The target is a DUF6036 domain-containing protein from Saganbacteria.

Target sequence: MDYKKKIPVYLYYEDIFREMDEENIKYLLIGGVAVNLHGIPRATGDIDMLIAMEKKNVQKFVEITKKLGLKPKIPVQASDLADSKKLKEWKKEKNMQVFSFIHPDNPYITIDIMTENYISFEQAYKRRKKTKAWGINVSVASIPDLIKLKEISGRTQDLADIEALKKYGKK

Starting antibody Fv, with VH and VL each numbered sequentially: VH: EVQLVESGGGLVQPGGSLRLSCAASGYDFLLNYMNWVRQAPGKGLEWVGWIYPRLRLKTYAADFKRRFTFSLDTSKSTAYLQMNSLRAEDTAVYYCAKPPRRKGPSPSRKGVWGQGTLVTVSS VL: DIQLTQSPSSLSASVGDRVTITCSASQDVLDKLNWYQQKPGKAPKVLIYFATNLQSGVPSRFSGSGSGTDFTLTISSLQPEDFATYYCQQLFSTPYTFGQGTKVEIK

Structure prediction before any mutation:
Amino acid sequence: MDYKKKIPVYLYYEDIFREMDEENIKYLLIGGVAVNLHGIPRATGDIDMLIAMEKKNVQKFVEITKKLGLKPKIPVQASDLADSKKLKEWKKEKNMQVFSFIHPDNPYITIDIMTENYISFEQAYKRRKKTKAWGINVSVASIPDLIKLKEISGRTQDLADIEALKKYGKK
Amino acid sequence: EVQLVESGGGLVQPGGSLRLSCAASGYDFLLNYMNWVRQAPGKGLEWVGWIYPRLRLKTYAADFKRRFTFSLDTSKSTAYLQMNSLRAEDTAVYYCAKPPRRKGPSPSRKGVWGQGTLVTVSS
Amino acid sequence: DIQLTQSPSSLSASVGDRVTITCSASQDVLDKLNWYQQKPGKAPKVLIYFATNLQSGVPSRFSGSGSGTDFTLTISSLQPEDFATYYCQQLFSTPYTFGQGTKVEIK
């Protein structure tokens, strides 16, 4: 039995998104991976996304995390993602902008869910780009919506990404 | 053409052990969960647990967690159920089952059950 | 654990009848419910998955409906080969429990 053998990160992400596709999870890839999927070269290791925060969509996502052995990064229940009172508490007490999932046995596997409603998910979802990654079609935030999200964060890498996204979008 | 064939059932005394096999063919073994389900004579269906072959993820129903172990031989597309410390109430037909999926290659979408293998635990 | 209660536990019907079987979950399982048919001495076969999807090769007289806690399997015109026991199973949360079964017998 090979229970100590590490599984490559790319297989884990492939299977996570395969399950999300099977369950018709409403989500948008954001952050560095979304920039890359628009065709802009960028090193990225983490998966950042928005999901539709409606109860059924979150419940389905939470069950996928359990099936795939993913745990919240902080000591809470995965189901707490669907609890608006607990999300408000975490934002106040811990200044938390993201809810993170990790794999206990593979620390390079990280999925970040943005919990702040900086943009309307429903409107951003209508504008999404569908592209192929990990052998399936994935939902990617549009260039305008990525620019808006990166303007809010304002880090040095985000400013560089904004400039690249603006040049790509004019073409 | 999707096929699951269980084997390894038989008569065993209480406290004994038995290993069941589920040989799979006709679909992508690595990308599909393999379920184990049992049915005591004249009774309903009971979920034992599942294994996801590619990531080697395993989940057991609570009653079986300490006594039953899933394993694989991926080169033979075969799943195993190791049963230890067997009790009379473990007497059942044991099935392996591949769940249906909405997406993916056609052979992998179909949900299929094996024919089952009988385990009898009797003193 | 999520309990599934099927109703009725058994029924008698004639060829050509419309048959309805219900499955009630103790908590919300979304659309994560499958239906199976099992004939005596045989393995179960998948009929319906995710509440409403007919598996390839299953006759169109079978249909599923419902979501949340209340689900229905319908056989629009019962055929001789449909006399069997029918089970529901929830796949929302482990353990993936089954209903107790509904036996459909010829009248």

Every structure and binding effect described here is a computer prediction, not a measurement.

## Step 1: VH Leu55 and Arg101

VH Leu55 rests against the target's Ile7, Tyr12 and Asp15, while VH Arg101 forms salt bridges with its Glu19 and Glu22. Is predicted binding gained or reduced with VH Leu55→Asn + VH Arg101→Asn?

Greatly reduced, so the starting design remains the current lead. The variant cannot be placed reliably on the target. Giving up both a hydrophobic contact and a complementary charge is a likely cause, though their shares cannot be separated.

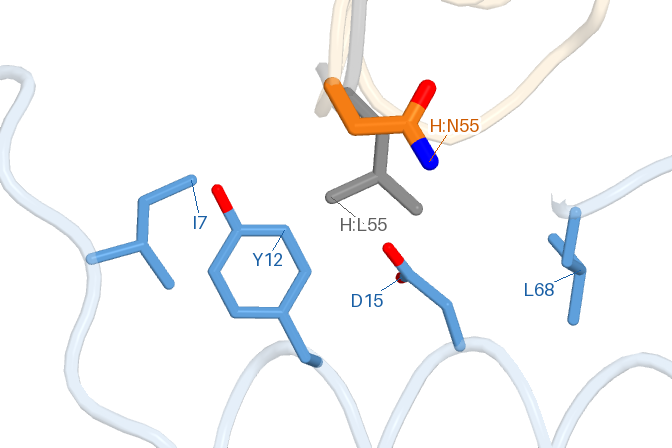
VH Leu55→Asn, with the old side chain in gray, the new one in orange, and target Ile7, Tyr12, Asp15 and Leu68 in blue. The close-ups each come from a single predicted structure, whose polar contacts are dashed; only those that persist from model to model count as bonds in the text.

## Step 2: VH Asn32

VH Asn32, in CDR-H1, has no lasting contact with the target. If we make VH Asn32→His, do we lose affinity?

No, we are predicted to gain it, and this variant becomes the current lead. Histidine makes no stable contact either, so the contacts do not explain the gain. An effect on the loop's shape is possible.

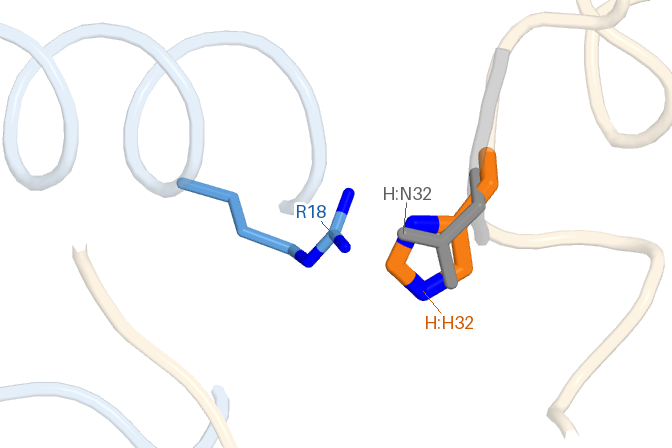
VH Asn32→His, shown with target Arg18.

## Step 3: VH Tyr33 and VL Leu91

VH Tyr33 lies against target Lys67 and hydrogen-bonds to its backbone; VL Leu91, in CDR-L3, has no regular partner on the target. Does the VH Tyr33→Phe + VL Leu91→Glu variant hold on more tightly?

Seemingly yes, as modelled, and both mutations are carried forward. Phenylalanine keeps the Lys67 packing without the hydrogen bond, VL Glu91 makes no persistent contact, and VL Leu30 loses touch with target Gln59. The hydroxyl appears dispensable, but these contacts do not reveal which mutation helps.

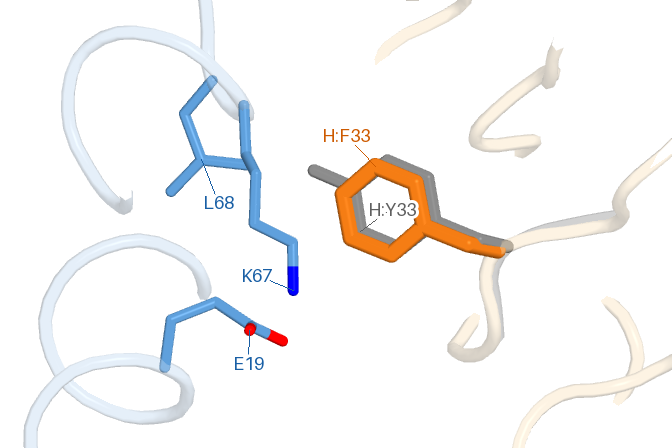
VH Tyr33→Phe beside target Glu19, Lys67 and Leu68.

## Step 4: VH Lys103

In CDR-H3, VH Lys103 forms a salt bridge with target Asp21 and hydrogen bonds with Asp21, Glu22 and Asn24. Assuming the VH Lys103→Asn variant were built, would it beat the current lead at binding?

Probably not; they are predicted to be about even, and lysine stays. Asparagine holds none of those contacts, and the antibody shifts on the target. The lysine's network may be worth less than it looks, or the new position may compensate.

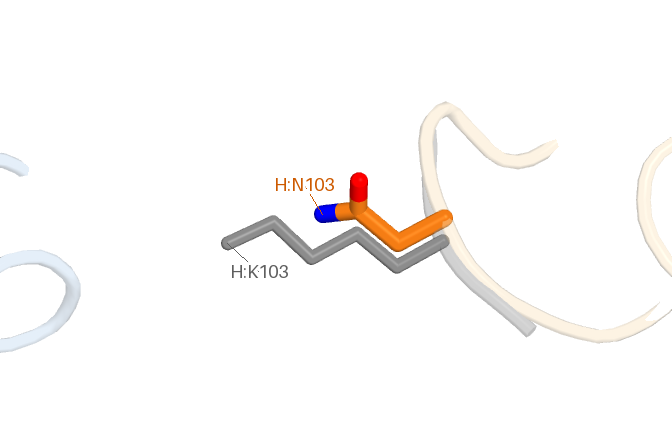
VH Lys103→Asn, with the old binder laid onto the new pose and no target residue near enough to draw.

## Step 5: VH Leu31 and Phe33

VH Leu31 leans on target Arg18, and VH Phe33 on target Lys67. Is computed binding gained or reduced with VH Leu31→Tyr + VH Phe33→Glu?

Neither; it is essentially unchanged, and the current lead stands. Tyrosine keeps the Arg18 contact and adds packing and a hydrogen bond with target Glu14. Glutamate forms a salt bridge with Lys67 but sits near the target's negative Glu19, so repulsion may offset the new attractions.

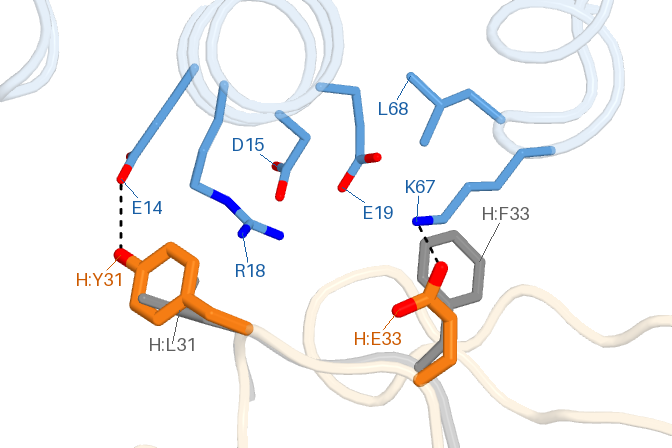
VH Leu31→Tyr + VH Phe33→Glu, with target residues including Glu14, Arg18, Glu19 and Lys67.

## Step 6: VH Phe33 and VL Leu30

VH Phe33 touches target Lys67, while VL Leu30, in CDR-L1, lies against target Lys56 and Lys60. If we make VH Phe33→Trp + VL Leu30→Ile, do we lose affinity?

No, predicted affinity rises, and both mutations join the current lead. Tryptophan reaches target Glu19 and Leu68 as well as Lys67, whereas isoleucine keeps leucine's partners. Broader packing by the larger ring is a plausible reason, although neither mutation is tested alone.

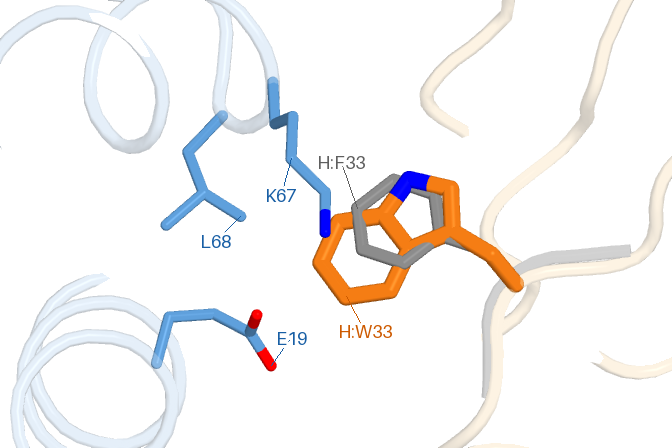
VH Phe33→Trp with target Glu19, Lys67 and Leu68.

## Step 7: VH Leu55 and Leu57

In CDR-H2, VH Leu55 now sits against target Leu11, Tyr12 and Asp15, and VH Leu57 against target Leu68. Does the VH Leu55→Lys + VH Leu57→Tyr variant grip the target more tightly?

Seemingly not; its modelled grip stays similar, and neither mutation is kept. Lysine touches only Asp15, while tyrosine retains Leu68 and adds packing and a hydrogen bond with target His103. VH Arg54 also loses its contact with Leu11. Gains in one spot may balance losses in another.

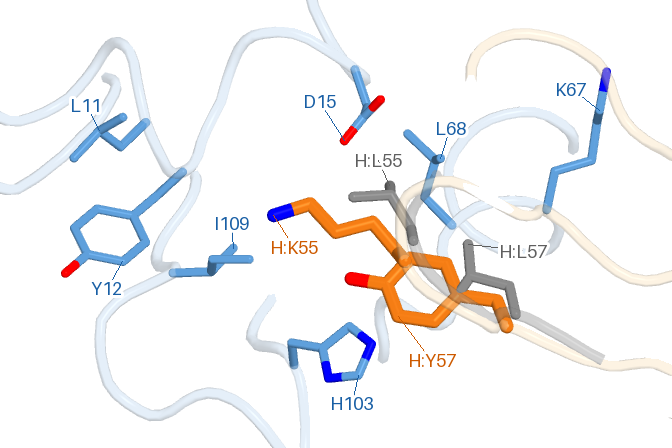
VH Leu55→Lys + VH Leu57→Tyr, with target residues including Leu11, Tyr12, Asp15, Leu68 and His103.

## Step 8: VH Leu31

VH Leu31 lies against the target's positively charged Arg18. Assuming the VH Leu31→Asp variant were built, would it outbind the current lead?

Probably not; it is predicted to fall far short, so leucine stays. Aspartate does form a salt bridge with Arg18, but VH Arg54 loses its bridge to target Glu14, and VH Leu55 its contact with target Leu11. Replacing a nonpolar side chain with an acid near an already acidic patch may cost more than the new ion pair returns.

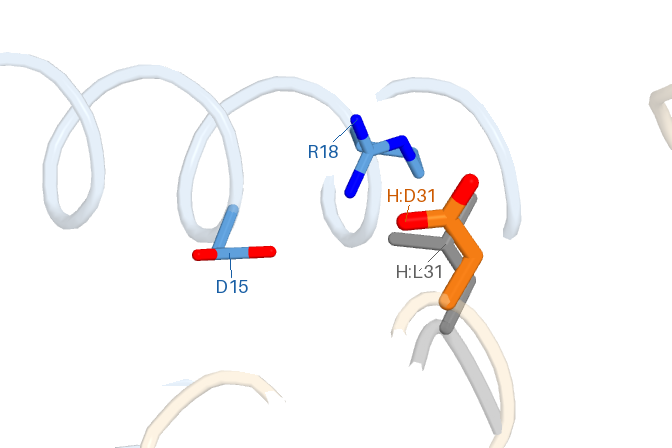
VH Leu31→Asp near target Asp15 and Arg18.

## Step 9: VH Leu57

VH Leu57 makes a hydrophobic contact with target Leu68. Is predicted binding gained or reduced with VH Leu57→Met?

Neither; it is about the same, and the current lead is retained. Methionine meets Leu68 too, and as a nonpolar side chain of similar size it probably does the same job.

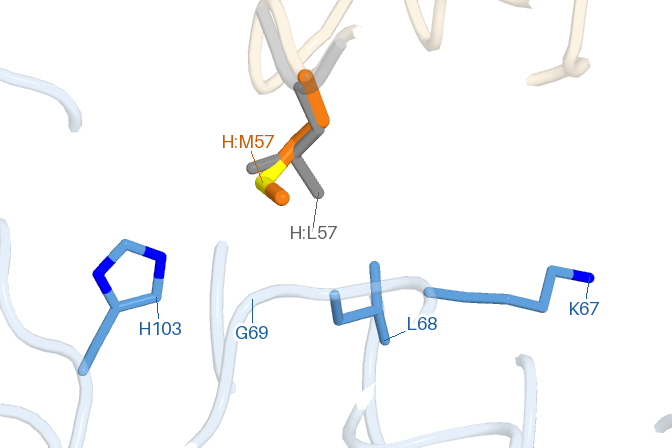
VH Leu57→Met with target Lys67, Leu68, Gly69 and His103.

## Step 10: VH Leu31 and VL Ile30

VH Leu31 contacts target Arg18, and VL Ile30 contacts target Lys56 and Lys60. If we make VH Leu31→Ser + VL Ile30→Leu, do we lose affinity?

Yes, computed affinity falls, and the pair is dropped. Serine only grazes Arg18, the restored VL leucine touches the same lysines, and VL Phe92 loses contact with target Gln59. Together with the tyrosine and aspartate variants, this suggests that VH position 31 benefits from bulk, though the VL mutation may contribute.

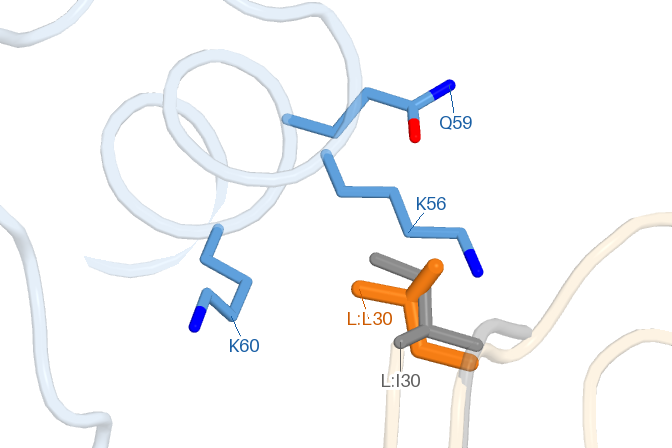
VL Ile30→Leu beside target Lys56, Gln59 and Lys60.

## Step 11: VH Leu55

VH Leu55 covers Leu11, Tyr12 and Asp15 on a target helix. Does the VH Leu55→His variant hold on more tightly?

Seemingly not; its predicted grip is similar, and leucine remains. Histidine fits against target Ile7, Tyr12 and Asp15 and hydrogen-bonds to Asp15, while VH Arg56 picks up target Tyr3. These additions may make up for the missing Leu11 contact.

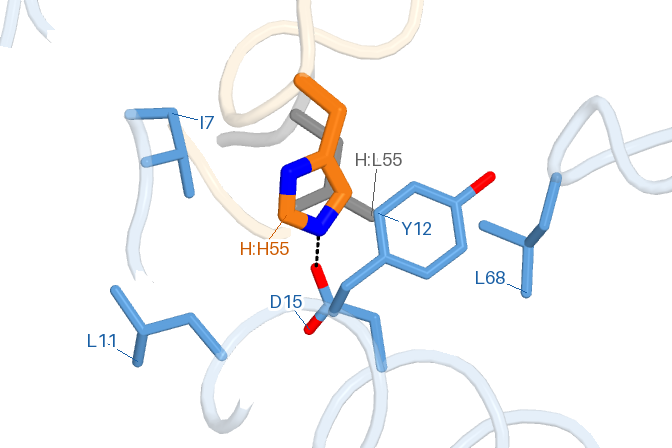
VH Leu55→His with target Ile7, Leu11, Tyr12, Asp15 and Leu68.

## Step 12: VH Leu57 and Lys110

VH Leu57 touches target Leu68, whereas VH Lys110, in CDR-H3, has no consistent target contact. Assuming the VH Leu57→Ile + VH Lys110→Ile variant were built, would it beat the current lead?

Probably not; it is expected to bind far more weakly and is set aside. No trustworthy bound structure emerges, so contacts offer no explanation. Isoleucine's branching close to the backbone might fit poorly at position 57, or Lys110 might support the shape of CDR-H3.

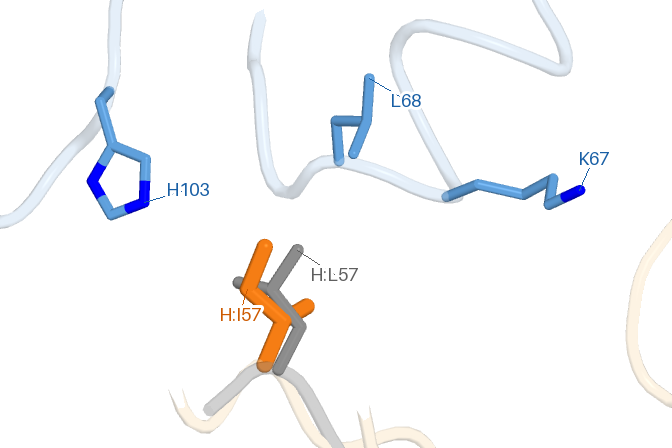
VH Leu57→Ile, with the variant laid onto the earlier design's pose near target Lys67, Leu68 and His103.

## Step 13: VH Arg54 and Lys103

VH Arg54 forms salt bridges with target Glu14 and Asp15 and rests on Leu11, close to the like-charged Arg18. VH Lys103 engages target Asp21, Glu22 and Asn24. Is modelled binding gained or reduced with VH Arg54→Tyr + VH Lys103→Asn?

Sharply reduced, leaving the current lead in place. The bound arrangement is too uncertain to read. Since VH Lys103→Asn alone is tolerated in an earlier lead, suspicion falls on losing the arginine, although the two losses may compound.

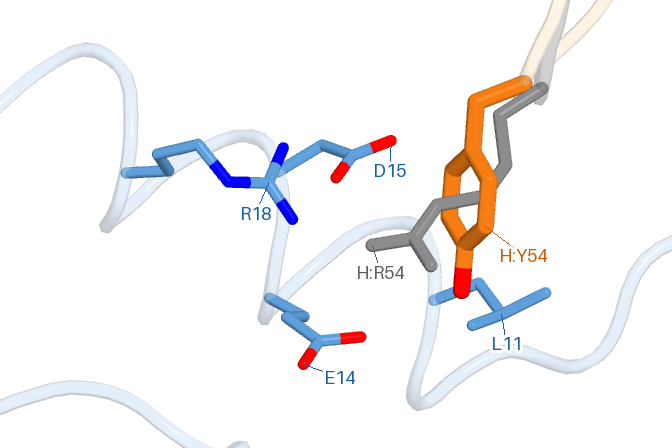
VH Arg54→Tyr, with the variant laid onto the earlier design's pose near target Leu11, Glu14, Asp15 and Arg18.

## Step 14: VH Arg54 and VL Phe50

VH Arg54 pairs with target Glu14 and Asp15, while VL Phe50, in CDR-L2, just brushes target Glu22. If we make VH Arg54→Tyr + VL Phe50→Arg, do we lose affinity?

Yes, predicted affinity falls steeply, and neither mutation is adopted. VL Arg50 forms salt bridges with target Glu22 and Glu23, but the antibody shifts and VH Tyr54 settles against target Val9 and Tyr12. VH Tyr52 loses target Asp15, and VH Leu55 loses Tyr12. Both variants lacking Arg54 fare badly, suggesting that it anchors CDR-H2, though it is never changed alone.

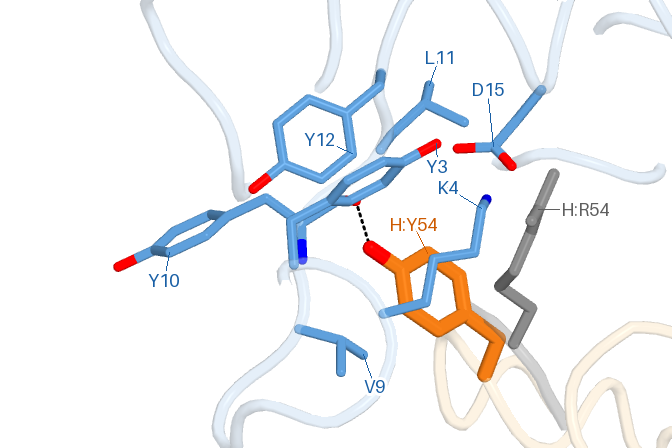
VH Arg54→Tyr, with target residues including Val9, Leu11, Tyr12 and Asp15.

## Which design comes out ahead?

The lead from step 6 is the best overall and is predicted to bind far better than the start. It carries VH Asn32→His + VH Tyr33→Trp + VL Leu30→Ile + VL Leu91→Glu.

Final sequence: VH: EVQLVESGGGLVQPGGSLRLSCAASGYDFLLHWMNWVRQAPGKGLEWVGWIYPRLRLKTYAADFKRRFTFSLDTSKSTAYLQMNSLRAEDTAVYYCAKPPRRKGPSPSRKGVWGQGTLVTVSS VL: DIQLTQSPSSLSASVGDRVTITCSASQDVIDKLNWYQQKPGKAPKVLIYFATNLQSGVPSRFSGSGSGTDFTLTISSLQPEDFATYYCQQEFSTPYTFGQGTKVEIK

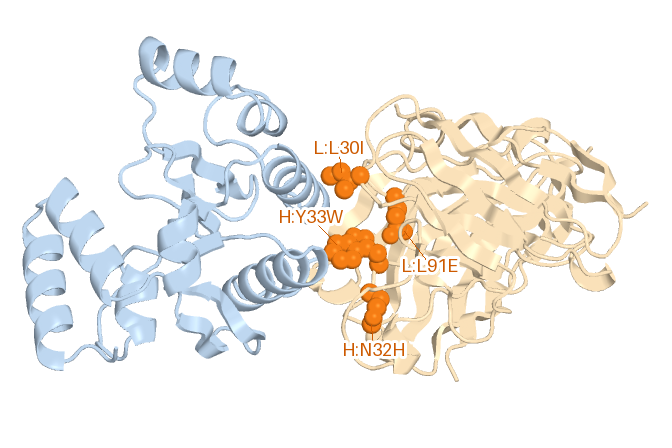
The final complex, with the target in pale blue, the binder in pale orange, and side chains that differ from the start as orange spheres.

## What does this target want from a binder?

The predictions favor positive side chains along the target's acidic helix: VH Arg54 at Glu14 and Asp15, VH Arg101 at Glu19 and Glu22, and VH Arg102 and VL Lys32 at Glu23. Arg54 has the most support, while the last two are untested. VH Lys103 appears replaceable despite its many contacts.

They also favor substantial packing side chains: leucine at VH 31 against target Arg18, a large aromatic at VH 33 against target Lys67 and Leu68, and leucine or methionine at VH 57. VH 55 accepts leucine or histidine over target Tyr12 and Asp15. Histidine is favored at VH 32 even without a direct contact.

The predictions argue against small or acidic residues at VH 31, removing the arginines at VH 54 and 101, and isoleucines at VH 57 and 110 together, though most of that evidence comes from paired mutations. An added salt bridge is no guarantee of better predicted binding when the contacts around it suffer.